The target is the HEPN domain-containing protein from Lactococcus garvieae, and the binder is an antibody Fv made of a VH and a VL chain.

Target sequence: LNIEYSNVEKEFNDILYKYFESQKLQDLIERYLTVGQNQMRVSTALLVLTSAIESYIRYGNGKNPNLQKKLNLIICGAYNKENNVSKIIKDNRDWYIHAEESKERKKLSETDLLPYVIDLQNYLREYILKELGVKDIPEVNKLVRLL

Starting binder, the first reference: VH: EVQLQQSGPELVQPGASVKISCKTSGYIPLARVMHWVKQSHGKSLEWIGGINLFNDKTSYKQSFKDKATLTVDKSSSTAYMELNSLTSEDSAVYYCATNDLGYWGQGTLVTVSA VL: DILLTQSPAILSVSPGERVSFSCRASQSVDNDLHWFQQRINGSPRLLIEYATKSVSGIPSRFSGSGSGTDFTLTINSVESEDIADYYCQQDDSYPETFGSGTKLEIK

Predicted complex (target, then binder):
Amino acid sequence: LNIEYSNVEKEFNDILYKYFESQKLQDLIERYLTVGQNQMRVSTALLVLTSAIESYIRYGNGKNPNLQKKLNLIICGAYNKENNVSKIIKDNRDWYIHAEESKERKKLSETDLLPYVIDLQNYLREYILKELGVKDIPEVNKLVRLL
Amino acid sequence: EVQLQQSGPELVQPGASVKISCKTSGYIPLARVMHWVKQSHGKSLEWIGGINLFNDKTSYKQSFKDKATLTVDKSSSTAYMELNSLTSEDSAVYYCATNDLGYWGQGTLVTVSA
Amino acid sequence: DILLTQSPAILSVSPGERVSFSCRASQSVDNDLHWFQQRINGSPRLLIEYATKSVSGIPSRFSGSGSGTDFTLTINSVESEDIADYYCQQDDSYPETFGSGTKLEIK
């Protein structure tokens, strides 16, 4: 966490309040930390992260956007290029859930999927920090922009 | 309940600029995109672009990149679209919409006099 | 850009009839196809999201079907208040696009 030192005491109390106020935010953070603290296949990390995001982000009032739209809300601003990072992540999540559907989906190998998963972790971390009210969040280093 | 109130009709001369506002009332979580849509008289709808209310990042349809500028003022809960260098082709009704186009403003008529 | 072709351009039916609106995409949009109603002088109103999911507050006579490239909106018993233009829209791929619309008229 990159928190400005001079504001640590007040900002820390506000962050703790936001953390304990929301069980859903606690669950999201735990899933994020699980991926960062454990060795796992890239595809497994993808599934954990996308499941956490899909569970956390809801509109309310009976609306529940699909995974691609939820990813767009976290990643949005990466639309500067024609490729759709959110769509690639969603398509690969869908593929890895169904294992036996090899035909029409654009599956990436573990190696090719890795930069997407790393970027997703960084975007999710940035999102979590903003939800906690953390200020001065460092800019995400985006590997996938090279695609 | 979300309501989107847009600014009133604009009658402008060619070459001018116009700035349309879209004020939100009620609760709006910041994890939303405000979309802008053009509808020329008797024609279909055309997506202009969107602004992510969480991080202020924008996305534009290519044909509107040099025409439209999207901004948001979070303190007043108001989104804006500025259209520059207006021509008669820009005469249309312009809508703001959010929650994946589930909530729409009433539309703003822009008329560019010949 | 993904082209959404709506047919027919005009549907003219009697009250109580079943009517279907067609939307065909130039490439697969999975289920990210949505249907809107626009009455004269009104704003668009979302009817069906994700091809088949009815939006809260929309009459049950409206239903959607299809996936991939071929989609259908159906009104199983048309009422006079259904006089409007109907649009399909996709947001699977940048940029989001709308169909050309189908006008529903009541005889």

The structures described here are computed models, and every stated effect on binding comes from a computed interface score, not from an experiment. Residue numbers simply count along each chain as shown, not by an antibody numbering scheme.

The first variant carries one replacement in CDR-H1, VH Arg32→Ser. It comes out far ahead of the starting design in the prediction and becomes the new reference. In the starting design, VH Arg32 lies against target Tyr59. The much smaller Ser32 makes only slight contact with target Tyr59 and Leu73, and the whole binder settles into a shifted pose. In that pose VH Tyr27 hydrogen-bonds to target Tyr56, VH Pro29 rests on Tyr59 and VH Leu30 on Tyr127. The price is the contact of VH Ser59 with target Tyr79, and those of VH Asp100 with Tyr59 and Lys69. A plausible reading is that removing a long, charged side chain lets the neighboring loop residues come closer to the target's aromatic surface.

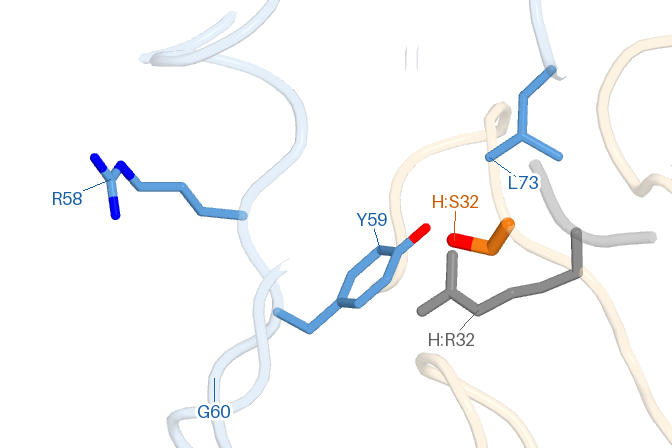
VH Arg32→Ser, with the old side chain in gray, the new one in orange and target residues Arg58, Tyr59, Gly60 and Leu73 in blue. Here and below, any dashes link polar atoms that lie close in one sampled model; a bond that most other predictions lack is treated as absent in the text.

The next variant joins VH His35→Ile/Asn55→Thr with VL Glu49→Tyr. It is a far poorer predicted binder, so the reference stands. In the reference, VH His35 touches target Tyr79, VH Asn55 touches Gly77, and VL Glu49, a framework residue, lies against Lys63. With all three replaced, the model finds no placement it can trust, so there are no new contacts to read. Losing a negative charge beside a target lysine may be part of the cost, but the three replacements cannot be separated.

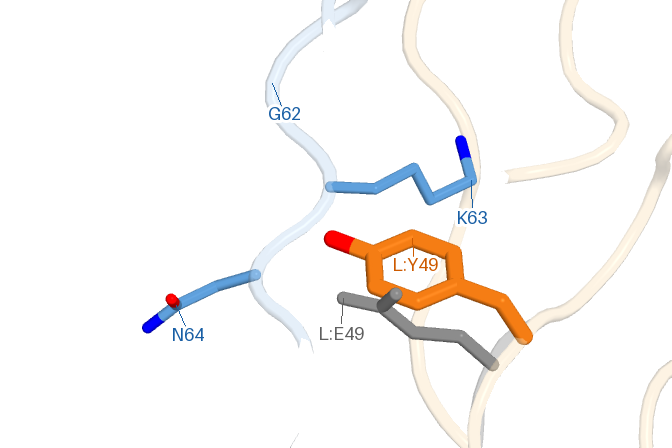
VL Glu49→Tyr, shown with target residues Gly62, Lys63 and Asn64.

Three VH replacements come together next: Tyr27→Phe/Ala31→Val/Asn52→Leu. The variant falls far behind in the prediction and is not carried forward. In the reference, VH Tyr27 hydrogen-bonds to target Tyr56. VH Ala31 nestles against Ile57, Leu73 and Tyr127, while its backbone hydrogen-bonds to Tyr59 and Tyr127. The side chain of VH Asn52 hydrogen-bonds to the target backbone at Leu73 and Gly77. None of this can be followed into the variant, whose placement is unreliable. One likely loss is at position 52, since leucine's side chain cannot form hydrogen bonds, though the trio hides each member's share.

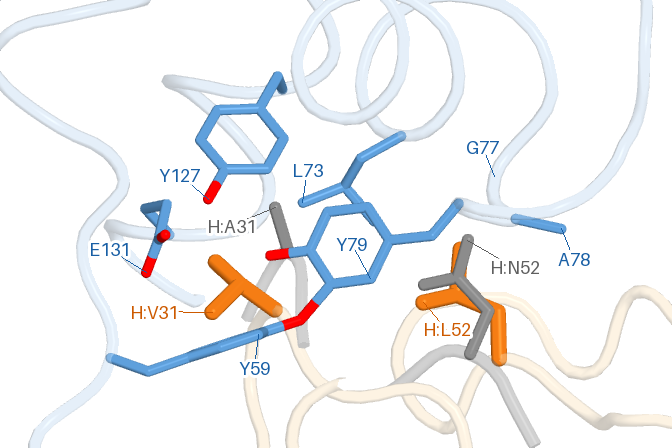
VH Ala31→Val and Asn52→Leu, shown with target residues Tyr59, Leu73, Gly77, Ala78, Tyr79, Tyr127 and Glu131.

VH Val33→Ile, again in CDR-H1, is a single and very conservative replacement. It comes out behind the reference, which is kept. VH Val33 touches target Tyr79; Ile33 keeps that contact and adds Leu73. On contacts alone this looks like a small gain, so they do not explain the result. Perhaps there is little room here for a larger side chain.

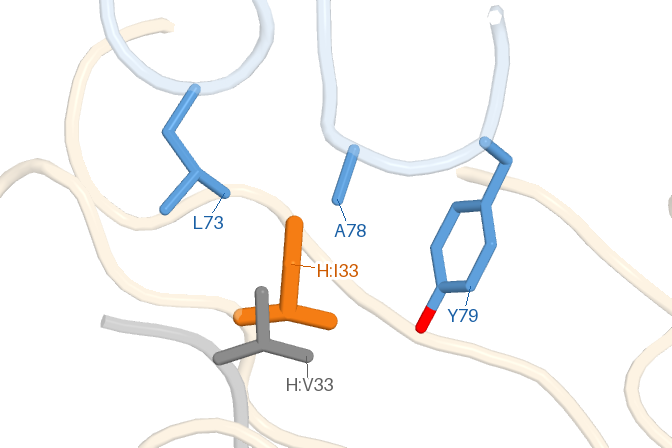
VH Val33→Ile, shown with target residues Leu73, Ala78 and Tyr79.

In CDR-H3, the variant VH Asp100→Glu keeps the negative charge and lengthens the side chain. It is a poorer predicted binder, and the reference remains in place. VH Asp100 touches target Tyr59 and Lys63 and makes a backbone hydrogen bond to Lys63. Glu100 holds both side-chain contacts and reaches Pro65, but that backbone hydrogen bond is gone. Elsewhere VH Trp47 gains contact with target Tyr79, while VH Tyr27 loses its hydrogen bond to Tyr56 and the backbone of VH Leu30 loses one to Glu131. The contacts show a trade rather than a clear cause.

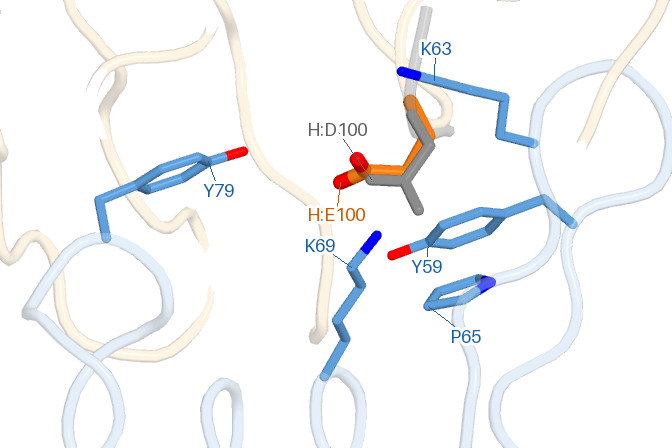
VH Asp100→Glu, shown with target residues Tyr59, Lys63, Pro65, Lys69 and Tyr79.

Another triple variant pairs VH Lys57→Tyr with VL Asp30→Gly/Ser93→Glu. The prediction puts it far behind, and the reference does not change. Of the three original residues, only VH Lys57, in CDR-H2, has a steady target contact, lying against Gly77. The variant has no dependable pose. A bulky aromatic ring may fit poorly where the flexible lysine sat, but the light-chain replacements could matter too.

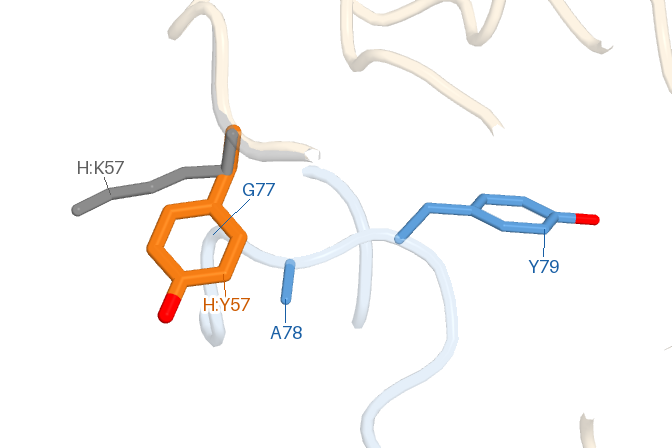
VH Lys57→Tyr, with the variant laid onto the earlier design's pose, shown with target residues Gly77, Ala78 and Tyr79.

VH Phe54→Tyr, a single replacement in CDR-H2, adds one hydroxyl group to an aromatic ring. The variant is a far poorer predicted binder and is set aside. VH Phe54 lies against target Ile74, Glu126, Tyr127 and Lys130; in a shifted pose, Tyr54 keeps only Lys130. The shift also removes the VH Tyr27 hydrogen bond to Tyr56, the VH Leu30 backbone hydrogen bond to Glu131 and the contact of VH Ala31 with Ile57. In return, VH Asp100 touches Lys69, VH Tyr103 hydrogen-bonds to Asn61 and VL Asp30 forms a salt bridge with Lys87. The likely cost is the contact lost as the pose moves, more than the hydroxyl itself.

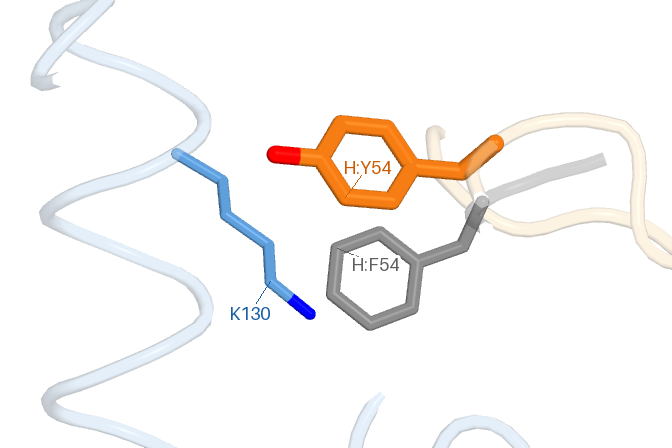
VH Phe54→Tyr, with the old binder laid onto the new pose, shown with target residue Lys130.

With VH Ala31→Ser, the replacement is again small. This variant comes out behind in the prediction, leaving the reference as it was. Ala31 had three side-chain neighbors, target Ile57, Leu73 and Tyr127, and two backbone hydrogen bonds, to Tyr59 and Tyr127. Ser31 only grazes Leu73, and the pose shifts. VH Tyr27 and VH Leu30 lose their hydrogen bonds to Tyr56 and Glu131, while VH Asp100 regains Tyr59 and Lys69 and VL Asp30 pairs with Lys90. A polar hydroxyl may suit this largely apolar pocket less well than alanine's methyl group.

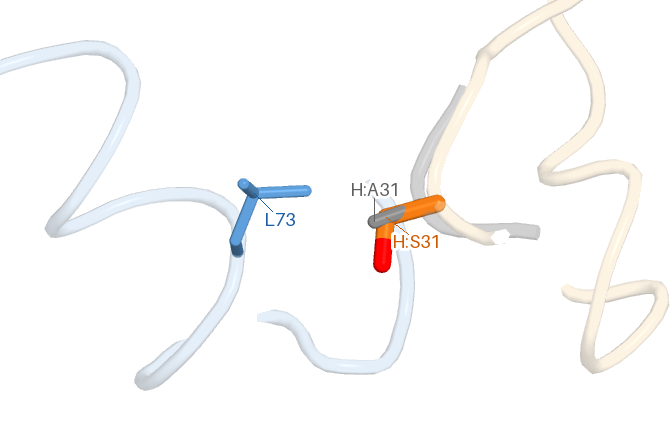
VH Ala31→Ser, with the old binder laid onto the new pose, shown with target residue Leu73.

The following variant combines VH Phe54→Tyr/Asp100→Glu with VL Glu96→Ser. It is a better predicted binder than the reference and replaces it. This time VH Tyr54 stays against target Ile74, Tyr127 and Lys130. Its side chain hydrogen-bonds to the backbone of Tyr127, and its own backbone hydrogen-bonds to Lys130. VH Glu100 touches Tyr59, Lys63 and Pro65. VL Ser96 loses the hydrogen bond Glu96 made to target Tyr79, but VL Asp91 now makes one to the same residue, and VH Trp47 touches it as well. One unfavorable feature appears: VH Lys74 sits near Lys130, positive beside positive. The two VH replacements each fall behind alone on the earlier reference, so the gain belongs to the combination. The new hydrogen bonds of Tyr54 may contribute.

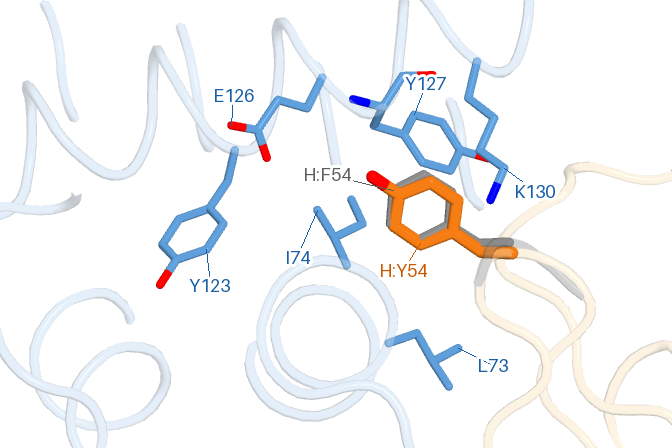
VH Phe54→Tyr, shown with target residues Leu73, Ile74, Tyr123, Glu126, Tyr127 and Lys130.

On this new reference, VH Tyr27→Leu is joined by VL Asp30→Gly/Asp92→Asn. The variant comes out ahead in the prediction and is carried forward. None of the three original residues has a steady target contact in the reference. Leu27 now lies against target Glu21 and Ser22, while VL Gly30 and Asn92 still touch nothing steadily. VL Val55 also gains contact with Asn61. Leu27 is the only replacement with a visible new contact, which makes it a plausible contributor, but no variant tests it alone.

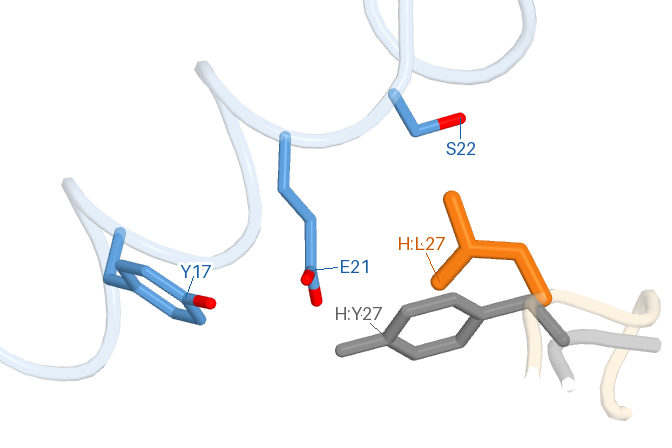
VH Tyr27→Leu, shown with target residues Tyr17, Glu21 and Ser22.

VH Val33→Ile appears again, now on the updated reference. Once more it is a poorer predicted binder, and the reference holds. Both valine and isoleucine touch target Leu73 and Tyr79, and the only listed difference is the loss of the VL Val55 contact with Asn61. The contacts again give no firm reason, though limited space around position 33 would fit both results.

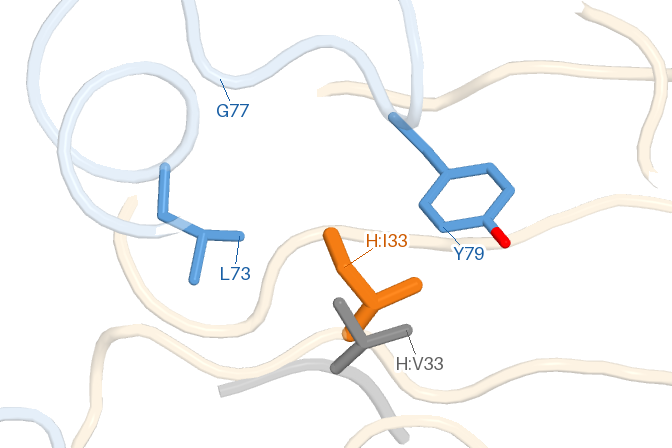
VH Val33→Ile, shown with target residues Leu73, Gly77 and Tyr79.

Next come VH Leu27→Arg/Asn99→Glu with VL Tyr94→Gln. This variant lands far behind the reference, which is retained. In the reference, VH Leu27 touches target Glu21 and Ser22, VH Asn99 touches Tyr59, and VL Tyr94 touches Asn80. The variant has no trustworthy pose. An arginine near Glu21 looks attractive by charge, so simple charge matching does not foresee this result, and the blame cannot be divided among the three.

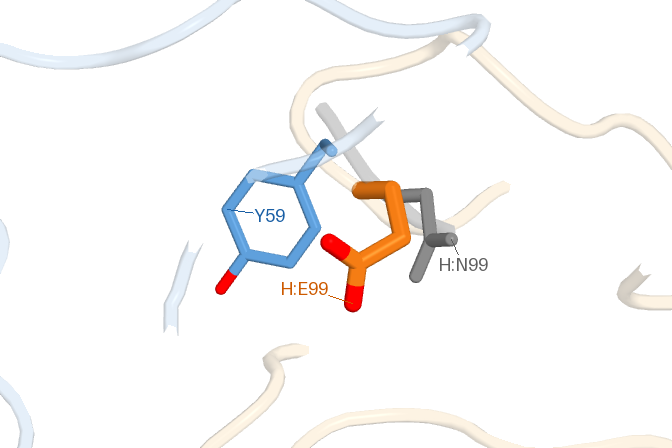
VH Asn99→Glu, with the variant laid onto the earlier design's pose, shown with target residue Tyr59.

A further all-VH variant carries Tyr54→Phe/Ser59→Thr/Tyr103→Arg. It is a poorer predicted binder, so nothing changes in the reference. Phe54 keeps target Tyr127 and Lys130 but loses Ile74 and the backbone hydrogen bond to Lys130. Thr59 hydrogen-bonds to the backbone of Tyr79, where Ser59 bonded to Asn80. Arg103 still touches Asn61, as Tyr103 did. VH Leu27 loses Glu21 and VH Pro29 loses Tyr56, although new contacts form at Asn61 and Lys63 and the crowding of VH Lys74 with Lys130 is relieved. The weaker hold of position 54 may matter, but the three replacements are not separated.

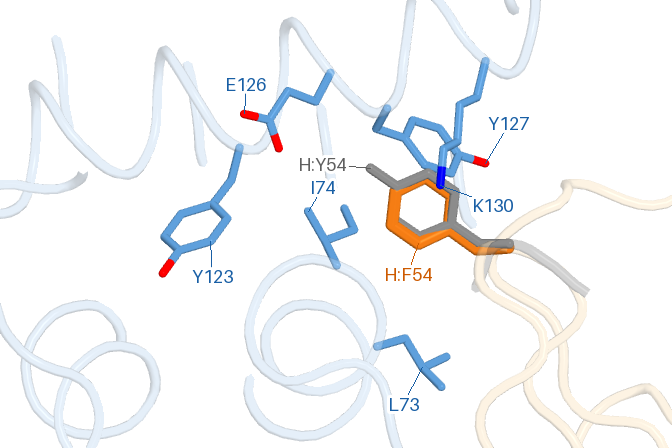
VH Tyr54→Phe, shown with target residues Leu73, Ile74, Tyr123, Glu126, Tyr127 and Lys130.

The last variant brings VH Ser32→Tyr/Tyr54→His together with VL Tyr94→Thr. It comes out far behind, and the reference stays. VH Ser32 touches target Tyr59, VH Tyr54 covers Ile74, Tyr127 and Lys130, and VL Tyr94 touches Asn80. No reliable pose emerges with all three changed. Two of the replacements swap a tyrosine for a smaller side chain, which may cost contact area, but their separate effects are unknown.

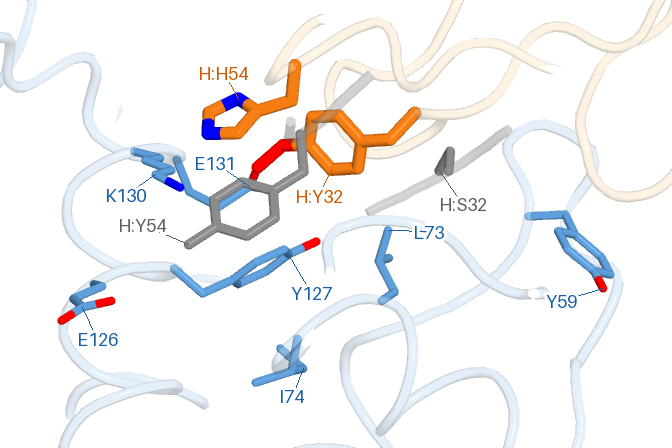
VH Ser32→Tyr and Tyr54→His, shown with target residues Tyr59, Leu73, Ile74, Glu126, Tyr127, Lys130 and Glu131.

The overall best is therefore the variant that brought in VH Leu27, and it is a far better predicted binder than the starting design. It differs from the start by VH Tyr27→Leu/Arg32→Ser/Phe54→Tyr/Asp100→Glu and VL Asp30→Gly/Asp92→Asn/Glu96→Ser.

Final binder: VH: EVQLQQSGPELVQPGASVKISCKTSGLIPLASVMHWVKQSHGKSLEWIGGINLYNDKTSYKQSFKDKATLTVDKSSSTAYMELNSLTSEDSAVYYCATNELGYWGQGTLVTVSA VL: DILLTQSPAILSVSPGERVSFSCRASQSVGNDLHWFQQRINGSPRLLIEYATKSVSGIPSRFSGSGSGTDFTLTINSVESEDIADYYCQQDNSYPSTFGSGTKLEIK

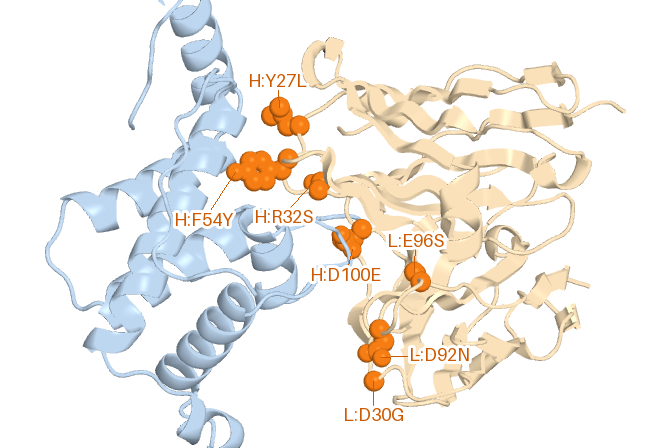
The whole final complex, with the target in pale blue, the binder in pale orange and the side chains that differ from the start as orange spheres.

What does this target want from a binder? The predictions favor a heavy chain that carries most of the interface, with CDR-H1 close against target Tyr56, Ile57, Tyr59, Leu73, Tyr79 and Tyr127. Small side chains suit its center. Serine at VH 32 is clearly preferred to arginine, alanine at 31 to serine, and valine at 33 to isoleucine on two references. Leucine at 27 is favored, though only as part of a combination.

In CDR-H2, position 54 calls for an aromatic side chain against Ile74, Tyr127 and Lys130. Whether tyrosine or phenylalanine is better depends on the rest of the design: tyrosine fails alone but does well in combination. VH Asn52 and Lys57 offer side-chain hydrogen bonds to the target backbone and are best kept, although each was replaced only within a losing group.

Target Lys63 and Lys69 favor acidic partners. VL Asp32 pairs with Lys69, VL Asp91 with Lys63, and VL Glu49 lies against Lys63. VH 100 is acidic throughout, and glutamate there is favored only in combination. VL Tyr94, against Asn80, is also worth keeping, since both variants that replace it fall far behind, each alongside other changes.

The things to avoid are bulk or added polarity in the middle of CDR-H1, and judging a replacement by its charge or contacts alone. A replacement that fails on one reference may still deserve a second trial in new company.